Side-chain swaps in an antibody Fv against ribosomal protein S6

The target is protein S6 of the 30S ribosomal subunit of Deinococcus. The site spans several β-strands and an adjoining loop, and combines hydrophobic side chains with a run of charged ones. All structures and binding outcomes here are computed, not measured.

Target sequence: MNQYDLNLILNPNLSAEQLQTEREYIETAVKNAGAEITNLDDVGNRRLAYAVGKDREGYYLMYTIRAGGNPERDIATSLRLRDNVRRILVVRDRPEQRTKKA

Starting Fv: VH: EVQLQQSGTVLARPGASVKMSCKASGYTFKFYAMHWVKQRPGQGLEWIGTIDLFMNIISYNQKFKGKAKLTAVTSASTAYMEVSSLTNEDSAVYYCTRWVDGGDDDTDYWGQGTSVTVSS VL: DVLMTQTPLSLPVSLGDQASISCRSSQSLLHDDGNTYLEWYLQKPGQSPKLLIYKVSNRASGVPDRFSGSGSGTDFTLKISRVEAEDLGVYYCFQDGDYLTFGGGTKLEIK

The predicted pose of the binder on its target:
Amino acid sequence: MNQYDLNLILNPNLSAEQLQTEREYIETAVKNAGAEITNLDDVGNRRLAYAVGKDREGYYLMYTIRAGGNPERDIATSLRLRDNVRRILVVRDRPEQRTKKA
Amino acid sequence: EVQLQQSGTVLARPGASVKMSCKASGYTFKFYAMHWVKQRPGQGLEWIGTIDLFMNIISYNQKFKGKAKLTAVTSASTAYMEVSSLTNEDSAVYYCTRWVDGGDDDTDYWGQGTSVTVSS
Amino acid sequence: DVLMTQTPLSLPVSLGDQASISCRSSQSLLHDDGNTYLEWYLQKPGQSPKLLIYKVSNRASGVPDRFSGSGSGTDFTLKISRVEAEDLGVYYCFQDGDYLTFGGGTKLEIK
Repeated sequence: MNQYDLNLILNPNLSAEQLQTEREYIETAVKNAGAEITNLDDVGNRRLAYAVGKDREGYYLMYTIRAGGNPERDIATSLRLRDNVRRILVVRDRPEQRTKKA
Repeated sequence: EVQLQQSGTVLARPGASVKMSCKASGYTFKFYAMHWVKQRPGQGLEWIGTIDLFMNIISYNQKFKGKAKLTAVTSASTAYMEVSSLTNEDSAVYYCTRWVDGGDDDTDYWGQGTSVTVSS
Repeated sequence: DVLMTQTPLSLPVSLGDQASISCRSSQSLLHDDGNTYLEWYLQKPGQSPKLLIYKVSNRASGVPDRFSGSGSGTDFTLKISRVEAEDLGVYYCFQDGDYLTFGGGTKLEIK
């Protein structure tokens, strides 16, 4: 099982109900890619360091996920269907150093 | 408490390169962008570029493309800037900074600056 | 490029005076989201810059209420209602757009 970061920037102008809808979609997309969410940091609205479309702010979500396969493409493909999901990064979170024990 | 600790003063010769560091503490390093700013003696502030570790994006002021290179080591919470092909125009104080972004504070944070002197 | 022009370049004052610093941009800073990402920084002698005002008029954490920002479009003003010794230094305006740019600075100094 490998650990991945799933970092998302969403539309900054979502209602609480719309945000919950997007979070449910994200959770389903992760599950459908054969992965498990192990942590969520709901960071909230932040000013962007760079433009995303017309936005200078975005709603930041950081998930930690685990998967036995390579979930990146499946998650990214599914989440790109959501207009409210503005940016997607899925990267493997494993240092180059050796694990002392499995 | 957020702190940005920068590496020490550099004396360099023309044509050399310098790599300086900015070690962050008191916040989750990979959640925030780091900006770099140049200030020549007795002059104003100039944005060099930004490294955003949350999305793995690096942006440069066009003036500094090819002159400055931004990198980071997330496990060490440290950002780096390398300035190459040094001339007298590169003699300056270089700051790393985390600008206000609406995250955990309504304020900014700056390193103390790294002074670079290029003697010709 | 968005050019930021500050006036005056030097502003001599007596302690307790009001001070007013102007910043003009070469194009409107109004963003499509309705915000204007115009900031003011103070750099005290021998120190790093520090944020005073963001989004035109919002004071950063710990900034005294004698500092106020105003303006829209291309014209912006920083006011200090009663100058104190700790307010001396160089003030920069800053815009968030094409080529994130600082103004040239205004030095607030004692007469």

Numbering is sequential along each chain. Binder residues are marked VH or VL, and unmarked residues belong to the target. At the start, VH CDR-H1 and CDR-H2 cover a patch that includes Ile9, Val43, Tyr60, Met62 and Leu89, while CDR-H3 and the VL loops face Arg46, Arg47, Lys54, Arg56 and Glu57. Each candidate is built on and compared with the baseline, the best design up to that point.

1. The first candidate is VH Y32S + VL H31N + VL Y37F. VH Tyr32 rests on Arg46, VL Tyr37 lies against Arg47 and Arg56, and VL His31 hydrogen-bonds to the Lys54 backbone while contacting Asp55 and Arg56. All told, the variant is predicted to bind about as strongly as the baseline, which stays. VH Ser32 has no lasting contact and VL Asn31 only grazes Arg56, but VL Phe37 keeps both arginines and adds Glu57. A new backbone hydrogen bond from VL Gly97 to Arg56 may offset the losses.

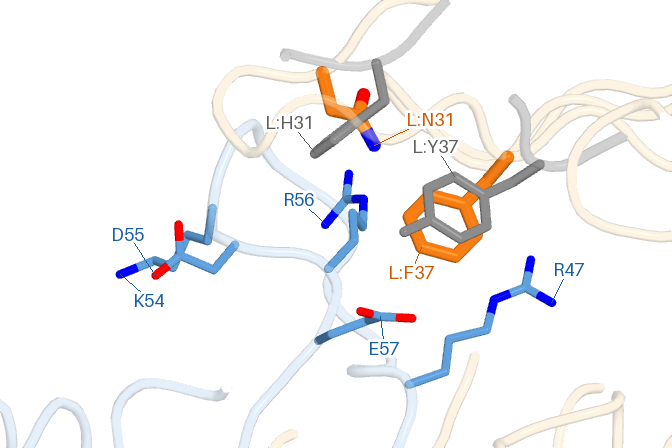
VL Y37F and VL H31N beside Arg47, Lys54, Asp55, Arg56 and Glu57, with old side chains gray, new ones orange and target residues blue. Only one of the repeated predictions is pictured each time, with dashes for its possible hydrogen bonds; only those that persist from model to model count as bonds in the text.

2. In VH F31N + VL H31F + VL D96P, VL His31 is again replaced. VH Phe31 covers Asp41, Val43 and Met62, and VL Asp96 forms salt bridges with Arg47 and Arg56. The computed effect on binding is neutral, and the swaps are dropped. VH Asn31 retains Met62 and a backbone bond to Arg46, and VL Phe31 leans on Arg56. VL Pro96 contacts Arg47 and bonds to Arg56 through its backbone. New contacts, including a VH Val100 backbone bond to Arg47, may compensate for the missing salt bridges.

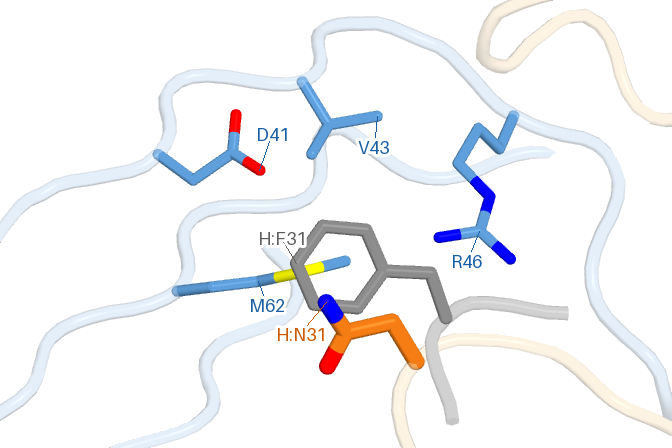
VH F31N with Asp41, Val43, Arg46 and Met62.

3. VL H31N + VL D32E + VL Y99D alters the histidine bonded to the Lys54 backbone, an aspartate that just reaches Lys54, and a tyrosine with no stable target contact. In their presence, modelled binding appears enhanced, and this becomes the baseline. VL Glu32 now lies against Lys54, VL Asn31 only brushes the target, and VL Asp99 makes no persistent contact. The longer acid plausibly reaches the lysine better, and the added negative charge may suit this basic region, though no swap is isolated.

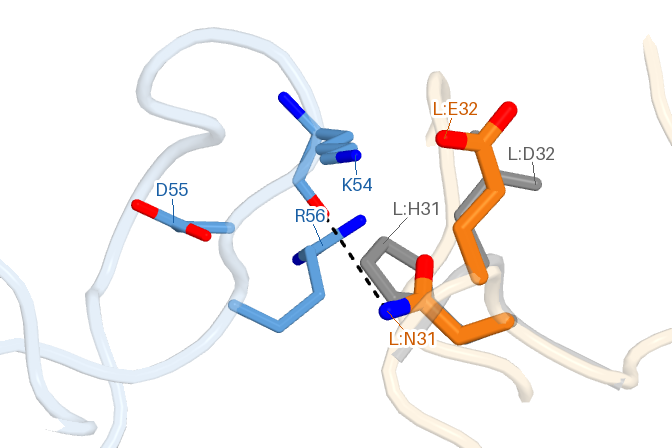
VL H31N and VL D32E with Lys54, Asp55 and Arg56.

4. VH S59L + VH V100A changes two marginal residues, a serine grazing Tyr50 and a valine grazing Arg47. The variant is classed as affinity-preserving in the prediction and is not kept. VH Leu59 settles against Tyr50, while VH Ala100 loses touch with the target. Either both changes matter little or they cancel.

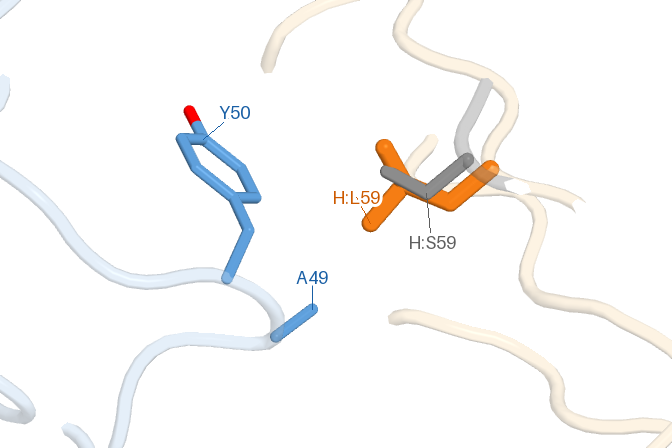
VH S59L with Ala49 and Tyr50.

5. VH N56R + VH G103N replaces an asparagine that contacts Leu89 and a glycine at the fringe of Arg46. For this pair, predicted binding is higher, and both swaps are carried forward. VH Arg56 extends over Leu89 and Val91, probably using the aliphatic part of its side chain. VH Asn103 meets Asn45 and hydrogen-bonds to Glu57. Salt bridges from VH Lys30 to Asp5 and from VH Asp101 to Arg46 disappear, so the wider coverage seems to outweigh them.

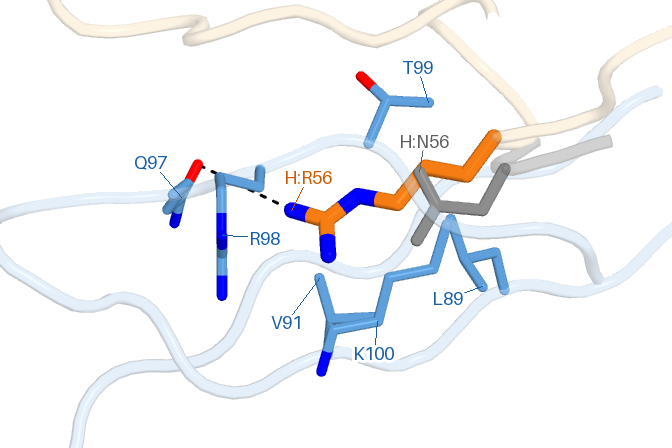
VH N56R with Leu89, Val91 and the stretch from Gln97 to Lys100.

6. VH R56G + VH N103G removes the side chain covering Leu89 and Val91 and the one engaging Asn45 and Glu57. With these swaps, the modelled hold on the target loosens, and the baseline stands. Both glycines make only glancing contact. VH Asp101 regains its salt bridge to Arg46, while VH Asp104 loses its own. The result supports the value of this pair of side chains without separating them.

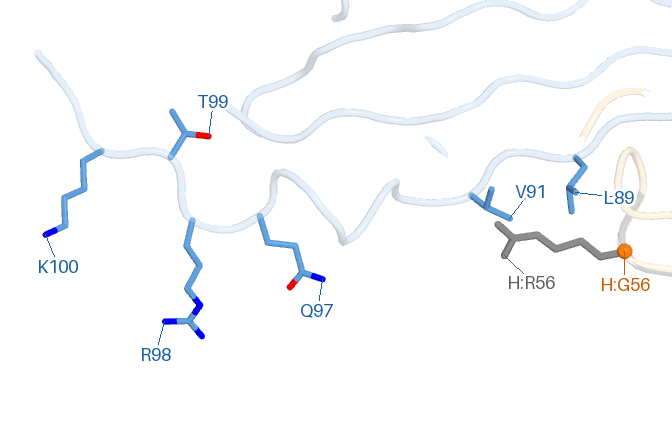
VH R56G with Leu89, Val91 and the stretch from Gln97 to Lys100.

7. VH S59I + VH D104E revisits the serine near Tyr50 and lengthens an aspartate that is salt-bridged to Arg46. All told, the variant is expected to bind much as the baseline does, and is set aside. VH Ile59 contacts Tyr50 and VH Glu104 preserves the bridge, while VH Asn103 loses its bond to Glu57. As with leucine, more hydrophobic contact at VH position 59 brings no evident benefit.

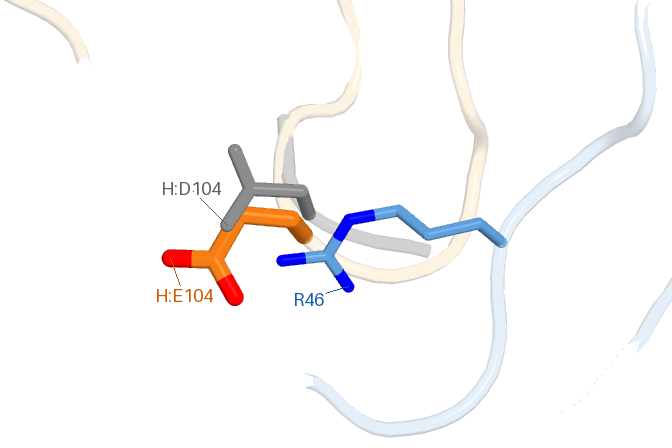
VH D104E with Arg46.

8. In VH M55F + VH R56G, the outgoing methionine nestles among Ile9, Arg87, Ile88 and Leu89, and the arginine spans Leu89 and Val91. The predicted effect on binding is negative, so neither swap is retained. VH Phe55 keeps the methionine's partners and adds Asn7, but neighbouring VH Phe54 loses Leu8 and Ile9. VH Gly56 leaves Leu89 and Val91. The rigid ring may disturb its neighbour, although the glycine, shared with candidate 6, could explain the decline alone.

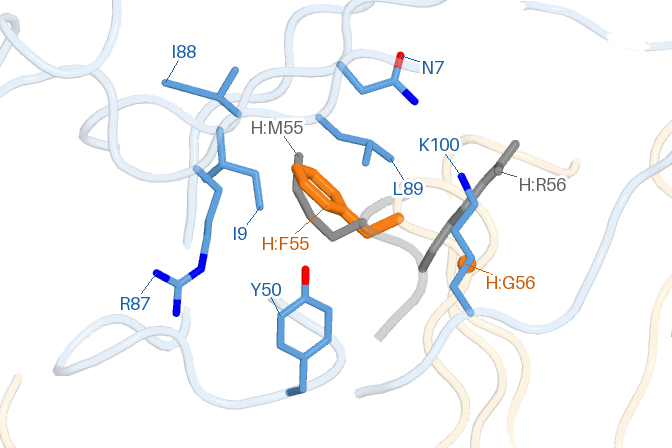
VH M55F and VH R56G with Asn7, Ile9, Tyr50, Arg87, Ile88, Leu89 and Lys100.

9. VH D101R + VL E39F exchanges two acids. VH Asp101 contacts Arg46 and bonds to the Arg47 backbone, and VL Glu39 forms a salt bridge with Arg47. In the presence of these swaps, computed binding appears greatly diminished, and the baseline is unchanged. VH Arg101 holds Arg47 only backbone to backbone, VL Phe39 touches it without balancing its charge, and the VH Asp104 bridge to Arg46 is lost. Removing two acids and adding a cation beside these arginines is probably unfavourable electrostatically.

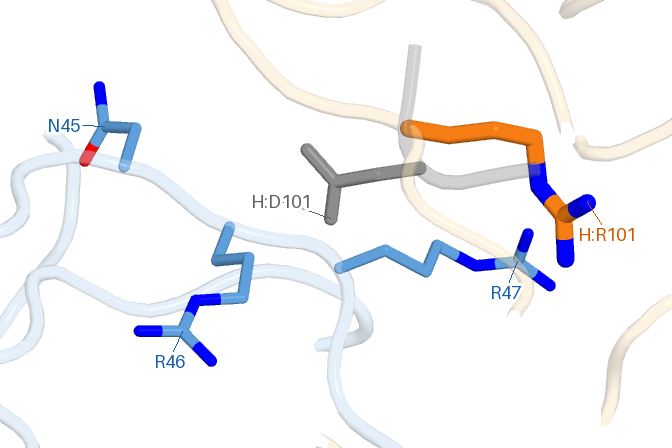
VH D101R with Asn45, Arg46 and Arg47.

10. VH Y32Q + VL E39Y replaces a tyrosine that now only skims Arg46, along with the glutamate paired with Arg47. The variant is predicted to be strongly affinity-lowering and is discarded. VH Gln32 remains marginal, VL Tyr39 hydrogen-bonds to Arg47, and VH Asn103 loses Asn45 and Glu57. Since candidate 1 tolerates a serine at VH position 32, the likelier cause is VL position 39, where a neutral hydrogen bond seems a poor substitute for a salt bridge.

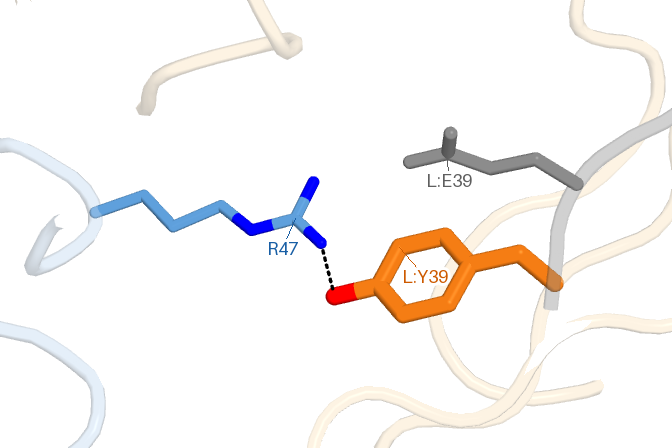
VL E39Y with Arg47.

11. VH R56D + VH D101W + VH N103K alters the contacts with Leu89 and Val91, with Arg46 and Arg47, and with Asn45 and Glu57, respectively. For this combination, predicted binding is lower, and the baseline remains. VH Asp56 reaches Leu89 but not Val91, VH Trp101 lies against Arg47 and Glu57, and VH Lys103 bonds to Asn45 only through the backbone. The VH Asp104 bridge to Arg46 also goes. Shorter reach at VH position 56 and a less acidic CDR-H3 may both contribute.

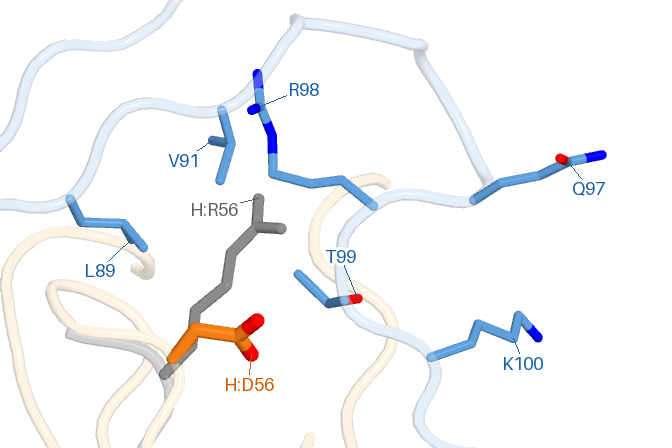
VH R56D with Leu89, Val91 and the stretch from Gln97 to Lys100.

12. VH T50I + VL E39W changes a threonine in slight contact with Ala49 and the glutamate that bridges to Arg47. With this pair, the computed hold loosens sharply, and the swaps are dropped. VH Ile50 gains packing on Ala49 and VL Trp39 lies against Arg47, while VH Val100 and VH Asp101 lose their hydrogen bonds to that arginine. Phenylalanine, tyrosine and tryptophan at VL position 39 all accompany large losses, which implicates the missing charge, the added bulk, or both.

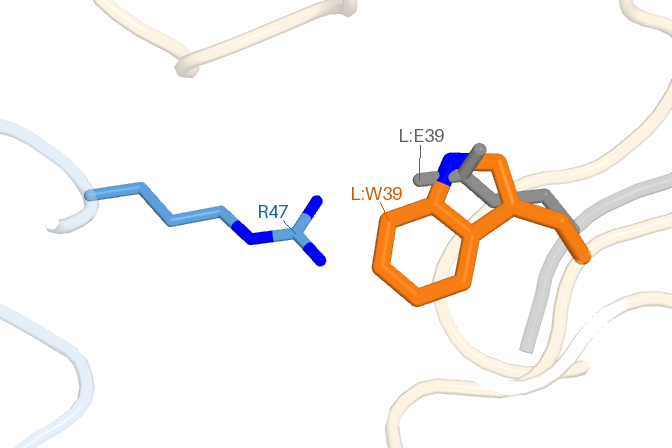
VL E39W with Arg47.

13. VH V100G + VH G102P replaces a valine whose backbone bonds to Arg47 and a glycine without lasting target contact. All told, the variant is predicted to bind more strongly and becomes the baseline. VH Pro102 fits against Asn45, Arg46 and Glu57, while VH Gly100 only grazes Arg47. VH Trp99 now contacts Arg47, VH Tyr32 hydrogen-bonds to Arg46, and VH Asp101 recovers its salt bridge, though VH Asn103 loses its bond to Glu57. Proline may stiffen a loop that the glycine allows to reposition.

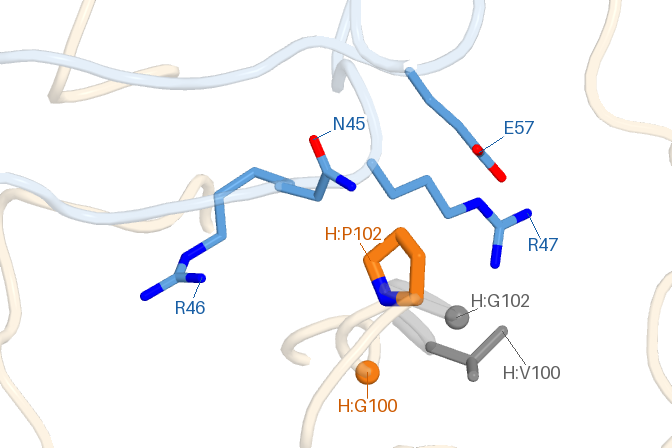
VH G102P and VH V100G with Asn45, Arg46, Arg47 and Glu57, with the old binder laid onto the new pose.

14. VL D96E + VL G97Q changes an aspartate that bridges to Arg47 and bonds to Arg56 through its backbone, and a glycine at the edge of Arg56. The modelled effect on binding is neutral, leaving the baseline in place. VL Glu96 keeps the Arg47 bridge and VL Gln97 stays peripheral, while VL Asp98 loses a salt bridge to Arg56. Either acid appears able to serve Arg47 from this position.

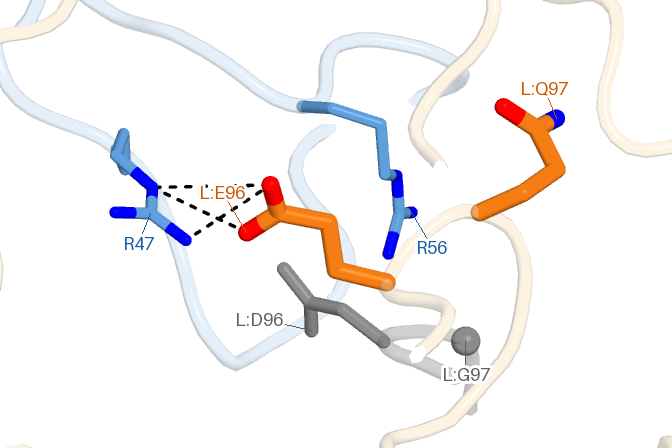
VL D96E and VL G97Q with Arg47 and Arg56.

15. VH Y32L + VH P102V replaces the tyrosine hydrogen-bonded to Arg46 and the proline set against Asn45, Arg46 and Glu57. In their presence, predicted binding appears much diminished, and neither swap is kept. VH Leu32 has no hydroxyl and scarcely reaches Arg46, and VH Val102 keeps Asn45 and Arg46 but not Glu57. The loss may reflect a less constrained CDR-H3, a tyrosine that matters more in this loop arrangement than in candidate 1, or both.

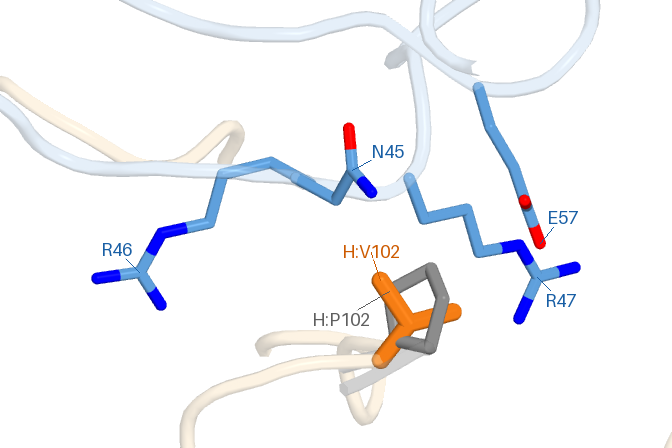
VH P102V with Asn45, Arg46, Arg47 and Glu57.

16. VL Y37D + VL D96E replaces a tyrosine resting on Arg56 and the aspartate that engages Arg47 and Arg56. The variant is computed to be affinity-lowering and is not adopted. VL Asp37 gains a salt bridge to Arg56 and VL Glu96 preserves the aspartate's contacts, but VH Pro102 loses Asn45 and Arg46. Because VL Glu96 is tolerated in candidate 14 and VL Phe37 in candidate 1, loss of the aromatic ring is the likelier cause.

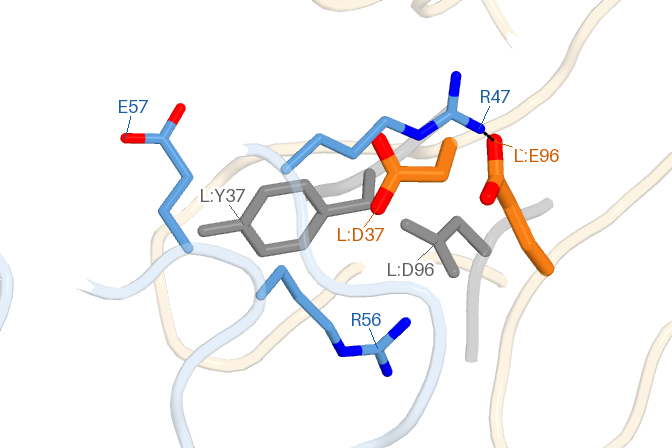
VL D96E and VL Y37D with Arg47, Arg56 and Glu57.

The best design overall is candidate 13, which carries VH N56R + V100G + G102P + G103N and VL H31N + D32E + Y99D. It is predicted to bind far better than the starting Fv, with a confidently modelled interface.

Final Fv: VH: EVQLQQSGTVLARPGASVKMSCKASGYTFKFYAMHWVKQRPGQGLEWIGTIDLFMRIISYNQKFKGKAKLTAVTSASTAYMEVSSLTNEDSAVYYCTRWGDPNDDDTDYWGQGTSVTVSS VL: DVLMTQTPLSLPVSLGDQASISCRSSQSLLNEDGNTYLEWYLQKPGQSPKLLIYKVSNRASGVPDRFSGSGSGTDFTLKISRVEAEDLGVYYCFQDGDDLTFGGGTKLEIK

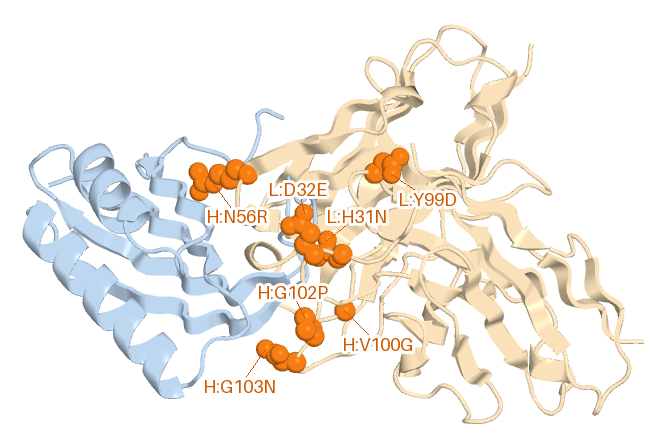
The whole final complex, with the target pale blue, the binder pale orange and side chains that differ from the start as orange spheres.

The predictions favor a binder that meets the basic stretch with well-placed acids: VL Glu39 and VL Asp96 for Arg47, VH Asp101 for Arg46, VL Asp98 for Arg56, and VL Glu32 for Lys54. The case is strongest for VL Glu39, although every candidate combines swaps and individual roles remain inferences. Shape also counts here, with VH Pro102 and VH Asn103 beside Asn45, a glycine at VH position 100, VH Tyr32 on Arg46, and an aromatic ring at VL position 37 on Arg56.

On the hydrophobic patch, the favored design retains VH Phe31, VH Phe54 and VH Met55, and uses the long side chain of VH Arg56 to cover Leu89 and Val91. Enlarging VH position 59 shows no predicted gain. The changes to avoid are aromatics at VL position 39, a basic or bulky residue at VH position 101, short side chains at VH position 56, an aspartate at VL position 37, and replacing VH Tyr32 and VH Pro102 together.